An arginine near the end of the target's last helix marks one edge of the binding site, beside a largely nonpolar helical face and a phenylalanine-bearing loop. The target is a DinB-like domain-containing protein from Arcticibacter, possibly a single domain of it, and the ligand is an 89-residue minibinder.

Target sequence: MEKTFYTIKITRENFLKLISDLSIESLNEIPAGFKNNIIWNLGHIIASQQIICYEFTGNTPLIESQQISNYRNGTKPENFINSDELEVMKSNLLSTIDRTEIDLRNDLFEAFKPKLLQFGLKLENVKDAINYVPIHDAIHLGYSLALKRMINH

Starting binder sequence: SSDDYYELLVKAFKILLKEFGGVFDEKVVKEILDIIKQFGNVDEETPEKLLEALEQFIEENVDDPRRREAFIEAFRAFLEVFYLLYNEK

Folding the sequences together gives this model.
Amino acid sequence: MEKTFYTIKITRENFLKLISDLSIESLNEIPAGFKNNIIWNLGHIIASQQIICYEFTGNTPLIESQQISNYRNGTKPENFINSDELEVMKSNLLSTIDRTEIDLRNDLFEAFKPKLLQFGLKLENVKDAINYVPIHDAIHLGYSLALKRMINH
Amino acid sequence: SSDDYYELLVKAFKILLKEFGGVFDEKVVKEILDIIKQFGNVDEETPEKLLEALEQFIEENVDDPRRREAFIEAFRAFLEVFYLLYNEK
Repeated sequence: MEKTFYTIKITRENFLKLISDLSIESLNEIPAGFKNNIIWNLGHIIASQQIICYEFTGNTPLIESQQISNYRNGTKPENFINSDELEVMKSNLLSTIDRTEIDLRNDLFEAFKPKLLQFGLKLENVKDAINYVPIHDAIHLGYSLALKRMINH
Repeated sequence: SSDDYYELLVKAFKILLKEFGGVFDEKVVKEILDIIKQFGNVDEETPEKLLEALEQFIEENVDDPRRREAFIEAFRAFLEVFYLLYNEK
């Protein structure tokens, strides 16, 4: 699992780099043809990792329940996110992964409710969930890079 | 195994393309999926070869330069994660 956690952290550091030169207004923009904005994708990868690692094992997520409900699958940007809120999300992006690695070593994730994802992708245990995190992060990093190219310069 | 990673790559790429469904023409999406299918068995060079094929396809079939750059960057960033995962010893 060490390679997987390393890859998650690198991918999430790349997400932070992506947003580092964008204004808060740009991060909230939904360009034509796109379904959401960069800041929603940031919240979504945080919330999704917490759901598949913590909720699927019967544990309380490390982030506020409102952050889960605002950013889980099926949600969309509904409010402008300010700079203070953004800083909380940026802090959570890496700290939740560091804590997940500790919680895995301490056997927090002993029970797992199997889930079938899109296109026949099945998560049968927490190791499957953790191995999926960097892939899901990469989907949304790629989509956010496309958003960045399409927002106003 | 490498086959397991490649199966995961294909499924995850379909999810990424679904996110682009409102941005890409359905014909373009189908042709991208056909290109991905041509890389049936994977080795460590497969992500690079797939990216090259996708870049050529995008350059030839997407007229807007901003959209071309957006899609190529998205695909590169996505595939680079698989390169990192696949390079496990």

None of these binders has been made or assayed, so all structures and binding effects are predictions. Binder helices 1 and 4 supply most of the interface. Every mutation is in the binder, and each mutant is built on and compared with the template, the best design up to that point.

## Mutant 1

From what the model says, K11I + N87Q likely has little effect on binding. In helix 1, K11 hydrogen-bonds to the backbone of target G120, whereas isoleucine offers only nonpolar contact, with target F119 and L121. In helix 4, Q87 loses the backbone hydrogen bond that N87 makes to target K3. Neither bond appears essential.

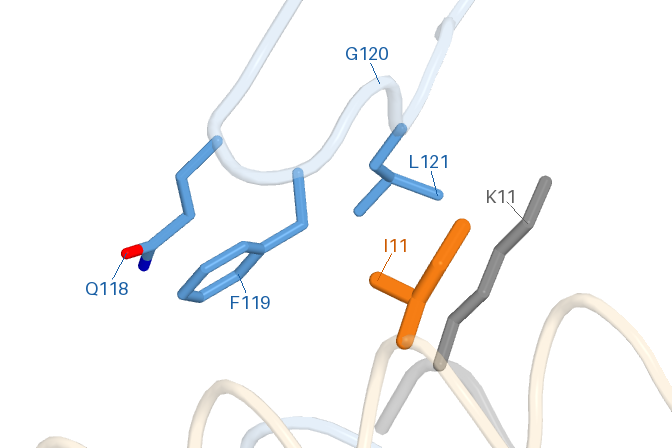
K11I beside target Q118, F119, G120 and L121, with the old side chain gray, the new one orange and target residues blue. The close-ups each come from a single predicted structure, whose polar contacts are dashed; the text follows the consensus of the predictions, so the two can differ.

## Mutant 2

The modelled interface after K11R + L85F is plausibly less stable. R11 hydrogen-bonds to the backbone of target F119 as well as G120. In helix 4, F85 keeps leucine's contacts with target P134 and I135 but trades T7 for N131. These contacts do not explain the decline.

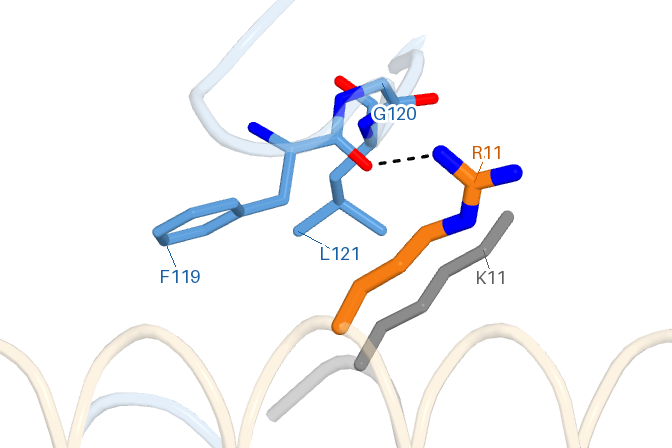
K11R with target F119, G120 and L121.

## Mutant 3

Predicted affinity for the K11R + F20M variant drops sharply. R11 again forms both backbone bonds but leaves target L121. F20, in helix 1, lies against target F34, Y143 and A146, while methionine reaches only Y143. A flexible chain probably fills this aromatic corner less well than a ring, although R11 may share the cost.

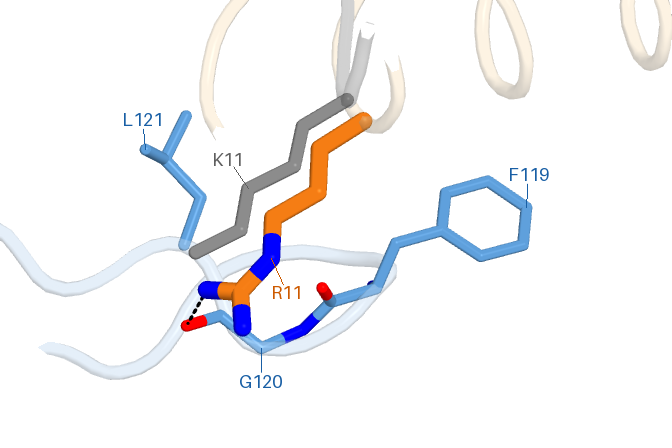
K11R near target F119, G120 and L121.

## Mutant 4

Swap in K18D + V81I and the binder is predicted to bind more strongly. In helix 1, D18 preserves lysine's hydrogen bond to target Q118, adds a backbone bond to target K35 and touches target F119. In helix 4, V81 meets target T11, P134 and A138, while I81 rests mainly on A138. Less positive charge near K35 or a snugger fit against the small alanine could account for the gain. Both mutations enter the template.

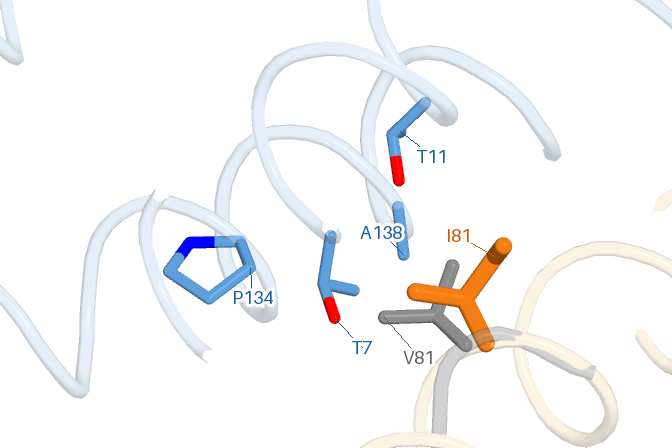
V81I among target T7, T11, P134 and A138.

## Mutant 5

Applied to the template, L16H + A77E is expected to disfavor binding strongly. L16, in helix 1, normally contacts target I139, and A77, in helix 4, grazes target G142 and L145. The mutant cannot be placed reliably on the target, so its contacts are unknown. Both mutations bring polar groups to a nonpolar surface, where shedding water would probably be costly.

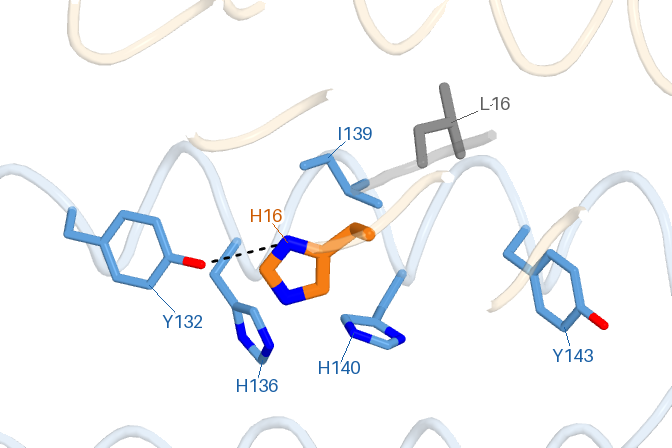
L16H with target Y132, H136, I139, H140 and Y143.

## Mutant 6

According to the model, E19L + L85K likely enhances binding. In helix 1, L19 gives up glutamate's salt bridge to target K35 but stays against target H140 and Y143, rings that may suit a nonpolar neighbor. K85 retains leucine's contacts with target P134 and I135, shifts from T7 to T4, and hydrogen-bonds to N131. Binder E88 also gains a bond to target T4. The two contributions cannot be separated, and both mutations are carried forward.

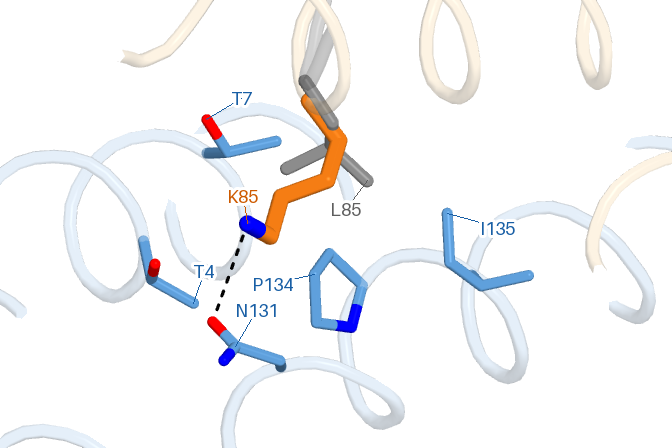
L85K with target T4, T7, N131, P134 and I135.

## Mutant 7

The computed interface after L84F + K85F is plausibly as stable as before. In helix 4, F84 extends leucine's contact with target T7 to K3 and Y6. F85 covers lysine's patch and adds T7, and both new residues make backbone bonds to target K3. However, the bond to target N131 disappears, as do those from binder E88 to target T4 and T7. Added surface may offset the lost polar contacts.

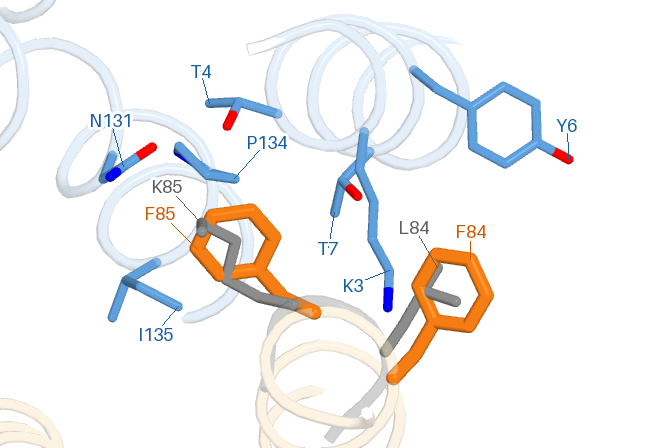
L84F + K85F with target K3, T4, Y6, T7, N131, P134 and I135.

## Mutant 8

Predicted affinity for the K14Q + E73D variant stays about the same. In helix 1, K14 touches target F119, whereas Q14 finds no lasting partner. In helix 4, the shorter D73 loses glutamate's nonpolar contact with target L145 and R149 but keeps the salt bridge to R149, suggesting that either acid serves.

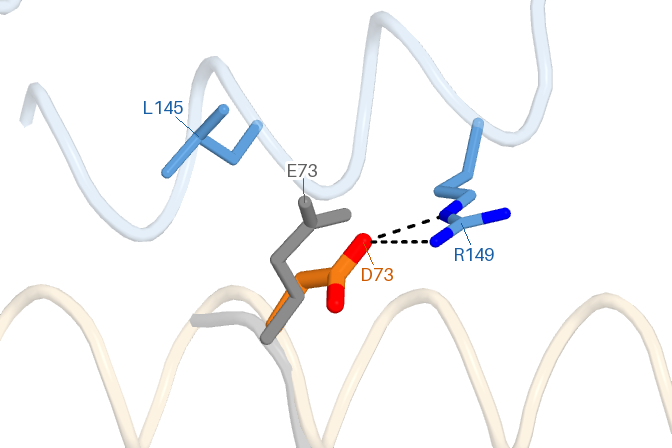
E73D beside target L145 and R149.

## Mutant 9

With K14Q + K85F swapped in, the binder is expected to bind much like the template. Q14 now touches target F119, as K14 does. F85 lies against target T4, T7, N131 and P134, without lysine's I135 contact or N131 hydrogen bond. As in mutant 7, that bond seems dispensable when a ring covers the patch.

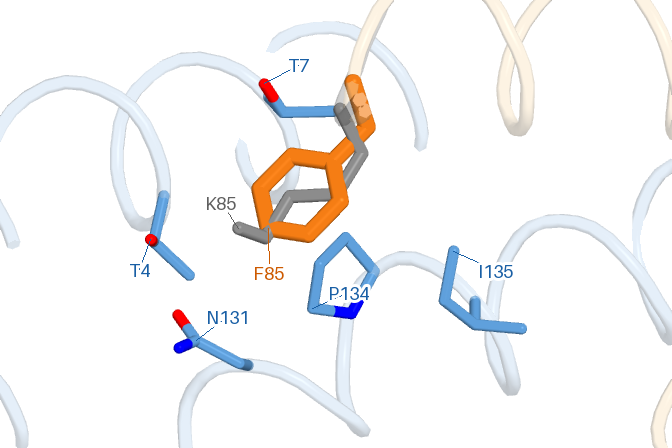
K85F with target T4, T7, N131, P134 and I135.

## Mutant 10

Applied to the template, L16V + K85E is predicted to disfavor binding heavily. L16 spans target I139 and Y143, but the shorter valine reaches only I139. E85 hydrogen-bonds to target T7 and keeps P134 and I135, while losing T4 and N131. A gap at position 16, valine's poorer helix propensity or a carboxylate against the nonpolar patch could each contribute.

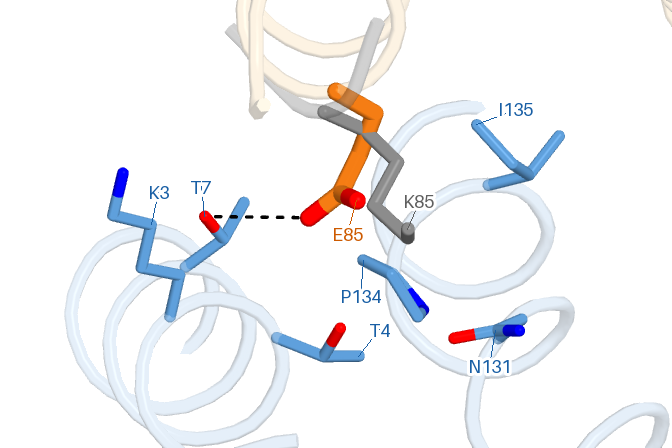
K85E with target K3, T4, T7, N131, P134 and I135.

## Mutant 11

From the model's account, K14T + E73D likely leaves binding about unchanged. T14 touches target F119 just as lysine does, and D73 again keeps the salt bridge to target R149 while losing L145. Position 14 appears to need neither length nor charge.

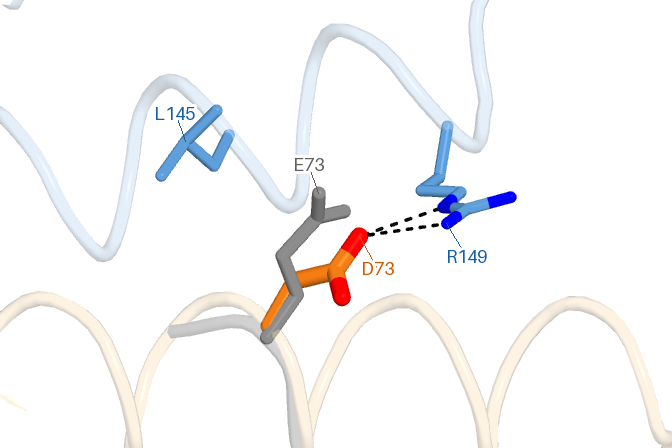
E73D facing target L145 and R149.

## Mutant 12

The modelled interface after I15Y + L16A is plausibly far less stable. In helix 1, I15 sits among target Q118, F119 and I139. Tyrosine leaves Q118 and hydrogen-bonds to target H136 and H140, while A16 loses leucine's reach to target Y143. The new bonds do not rescue the pair. Shortening residue 16 is a feature shared with mutant 10, although the bulky tyrosine may also be a liability.

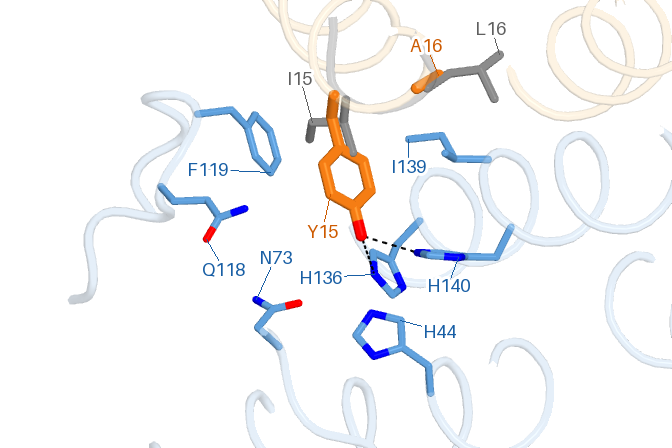
I15Y + L16A with target residues including Q118, F119, H136, I139 and H140.

## Mutant 13

Predicted affinity for the E69V + E88D variant holds roughly steady. In helix 4, V69 replaces a salt bridge to target R149 with nonpolar contact. In the terminal loop, D88 only brushes target K3 and lacks glutamate's bonds to target T4 and T7. These peripheral, probably solvent-exposed interactions seem to add little, and binder E73 remains available to R149.

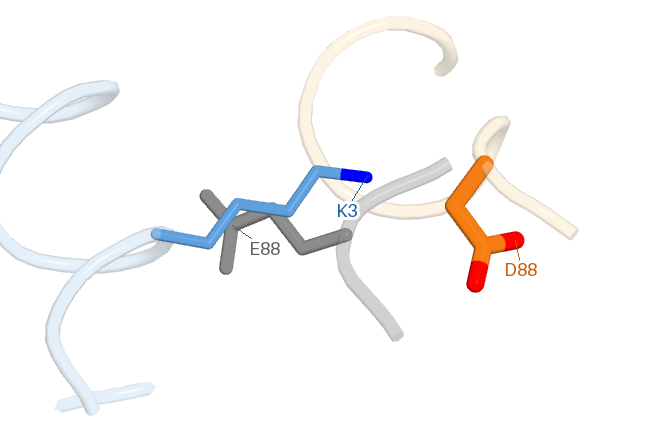
E88D near target K3, with the old binder laid onto the new pose.

## Mutant 14

Swap in F78Y + L84I and the binder is predicted to be much weaker. In helix 4, F78 lies against target A138 and I139. Tyrosine keeps both and adds I135, but its hydroxyl finds no target hydrogen bond. I84 nearly loses leucine's contact with target T7. Across the interface, binder K11 and I15 lose contacts with target Q118 to G120. An unpaired hydroxyl disturbing the nonpolar center is a plausible cause, though it is not tested alone.

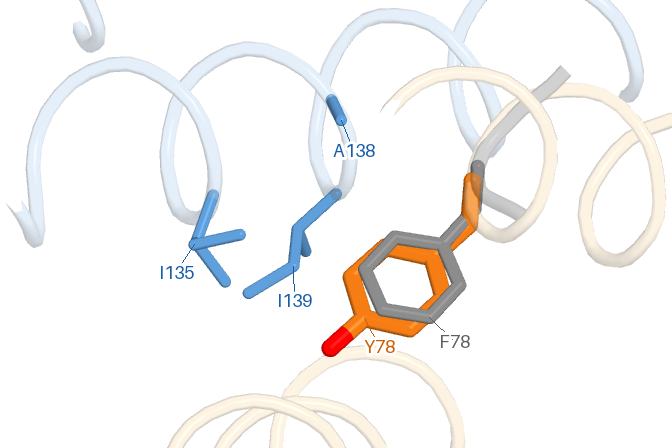
F78Y against target I135, A138 and I139.

## Mutant 15

Applied to the template, F20Y + V23I disfavors binding in the prediction. Y20 retains target F34 and Y143 but loses phenylalanine's contact with A146, and binder L16 slips off Y143. In the loop after helix 1, I23 reaches target G33 and F34, where valine only skims G33. That extra contact does not compensate, perhaps because the hydroxyl unsettles the ring's fit.

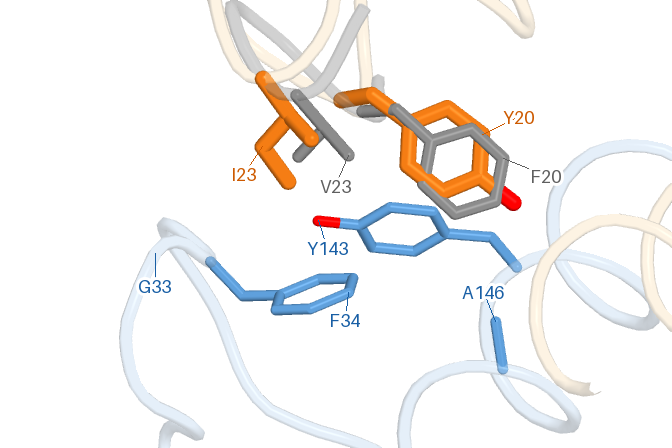
F20Y + V23I with target G33, F34, Y143 and A146.

## Mutant 16

Going by the model, I15Q + R67V likely diminishes binding. Q15 stays near target F119 and I139, loses Q118 and hydrogen-bonds to target Y132. In helix 4, V67 touches target M150 as arginine does. A polar amide may be a poor exchange for isoleucine here, although valine could also weaken its helix.

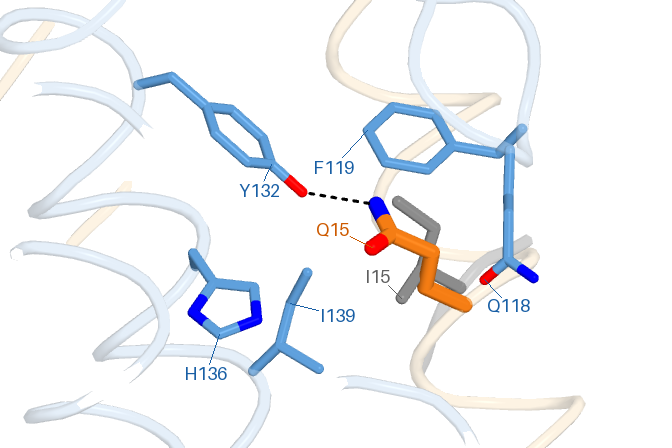
I15Q with target Q118, F119, Y132, H136 and I139.

## Final design

The best design overall is mutant 6, which carries K18D + E19L + V81I + L85K. Its interface is modelled with confidence, and its predicted binding is far better than that of the starting binder.

Final binder sequence: SSDDYYELLVKAFKILLDLFGGVFDEKVVKEILDIIKQFGNVDEETPEKLLEALEQFIEENVDDPRRREAFIEAFRAFLEIFYLKYNEK

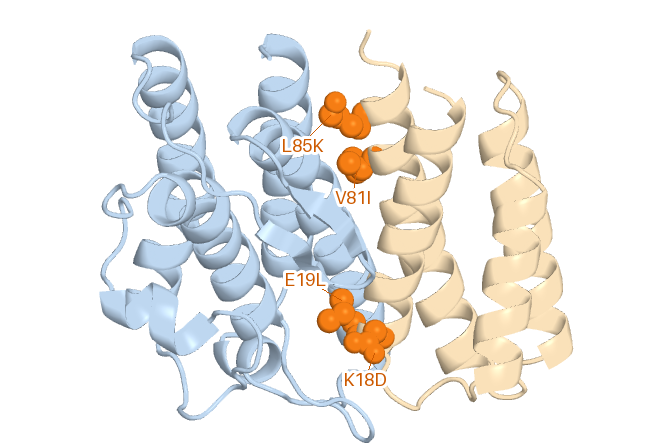
The final complex, with the target pale blue, the binder pale orange and side chains that differ from the start as orange spheres.

## What the predictions favor

The predictions favor a closely fitted nonpolar center: binder I15, L16 and F78 around target I139, and binder F20 among target F34, Y143 and A146. Every mutant altered at these positions fares worse, although each carries a second mutation. Polar replacements, added hydroxyls and a shorter residue 16 are best avoided, as is losing the ring at position 20.

Around this center, the favored combinations are D18 near target Q118 with I81 over target A138, and L19 against target H140 and Y143 with K85 beside target N131 and P134. On that background, phenylalanine also serves at position 85. Glutamate there and arginine at position 11 appear only in mutants predicted to be weaker.

The rim is more permissive. Either acid at binder position 73 pairs with target R149, and positions 14, 69, 87 and 88 tolerate the changes tried. Extra hydrogen bonds do not reliably raise predicted affinity, and the models favor preserving the nonpolar fit over adding them.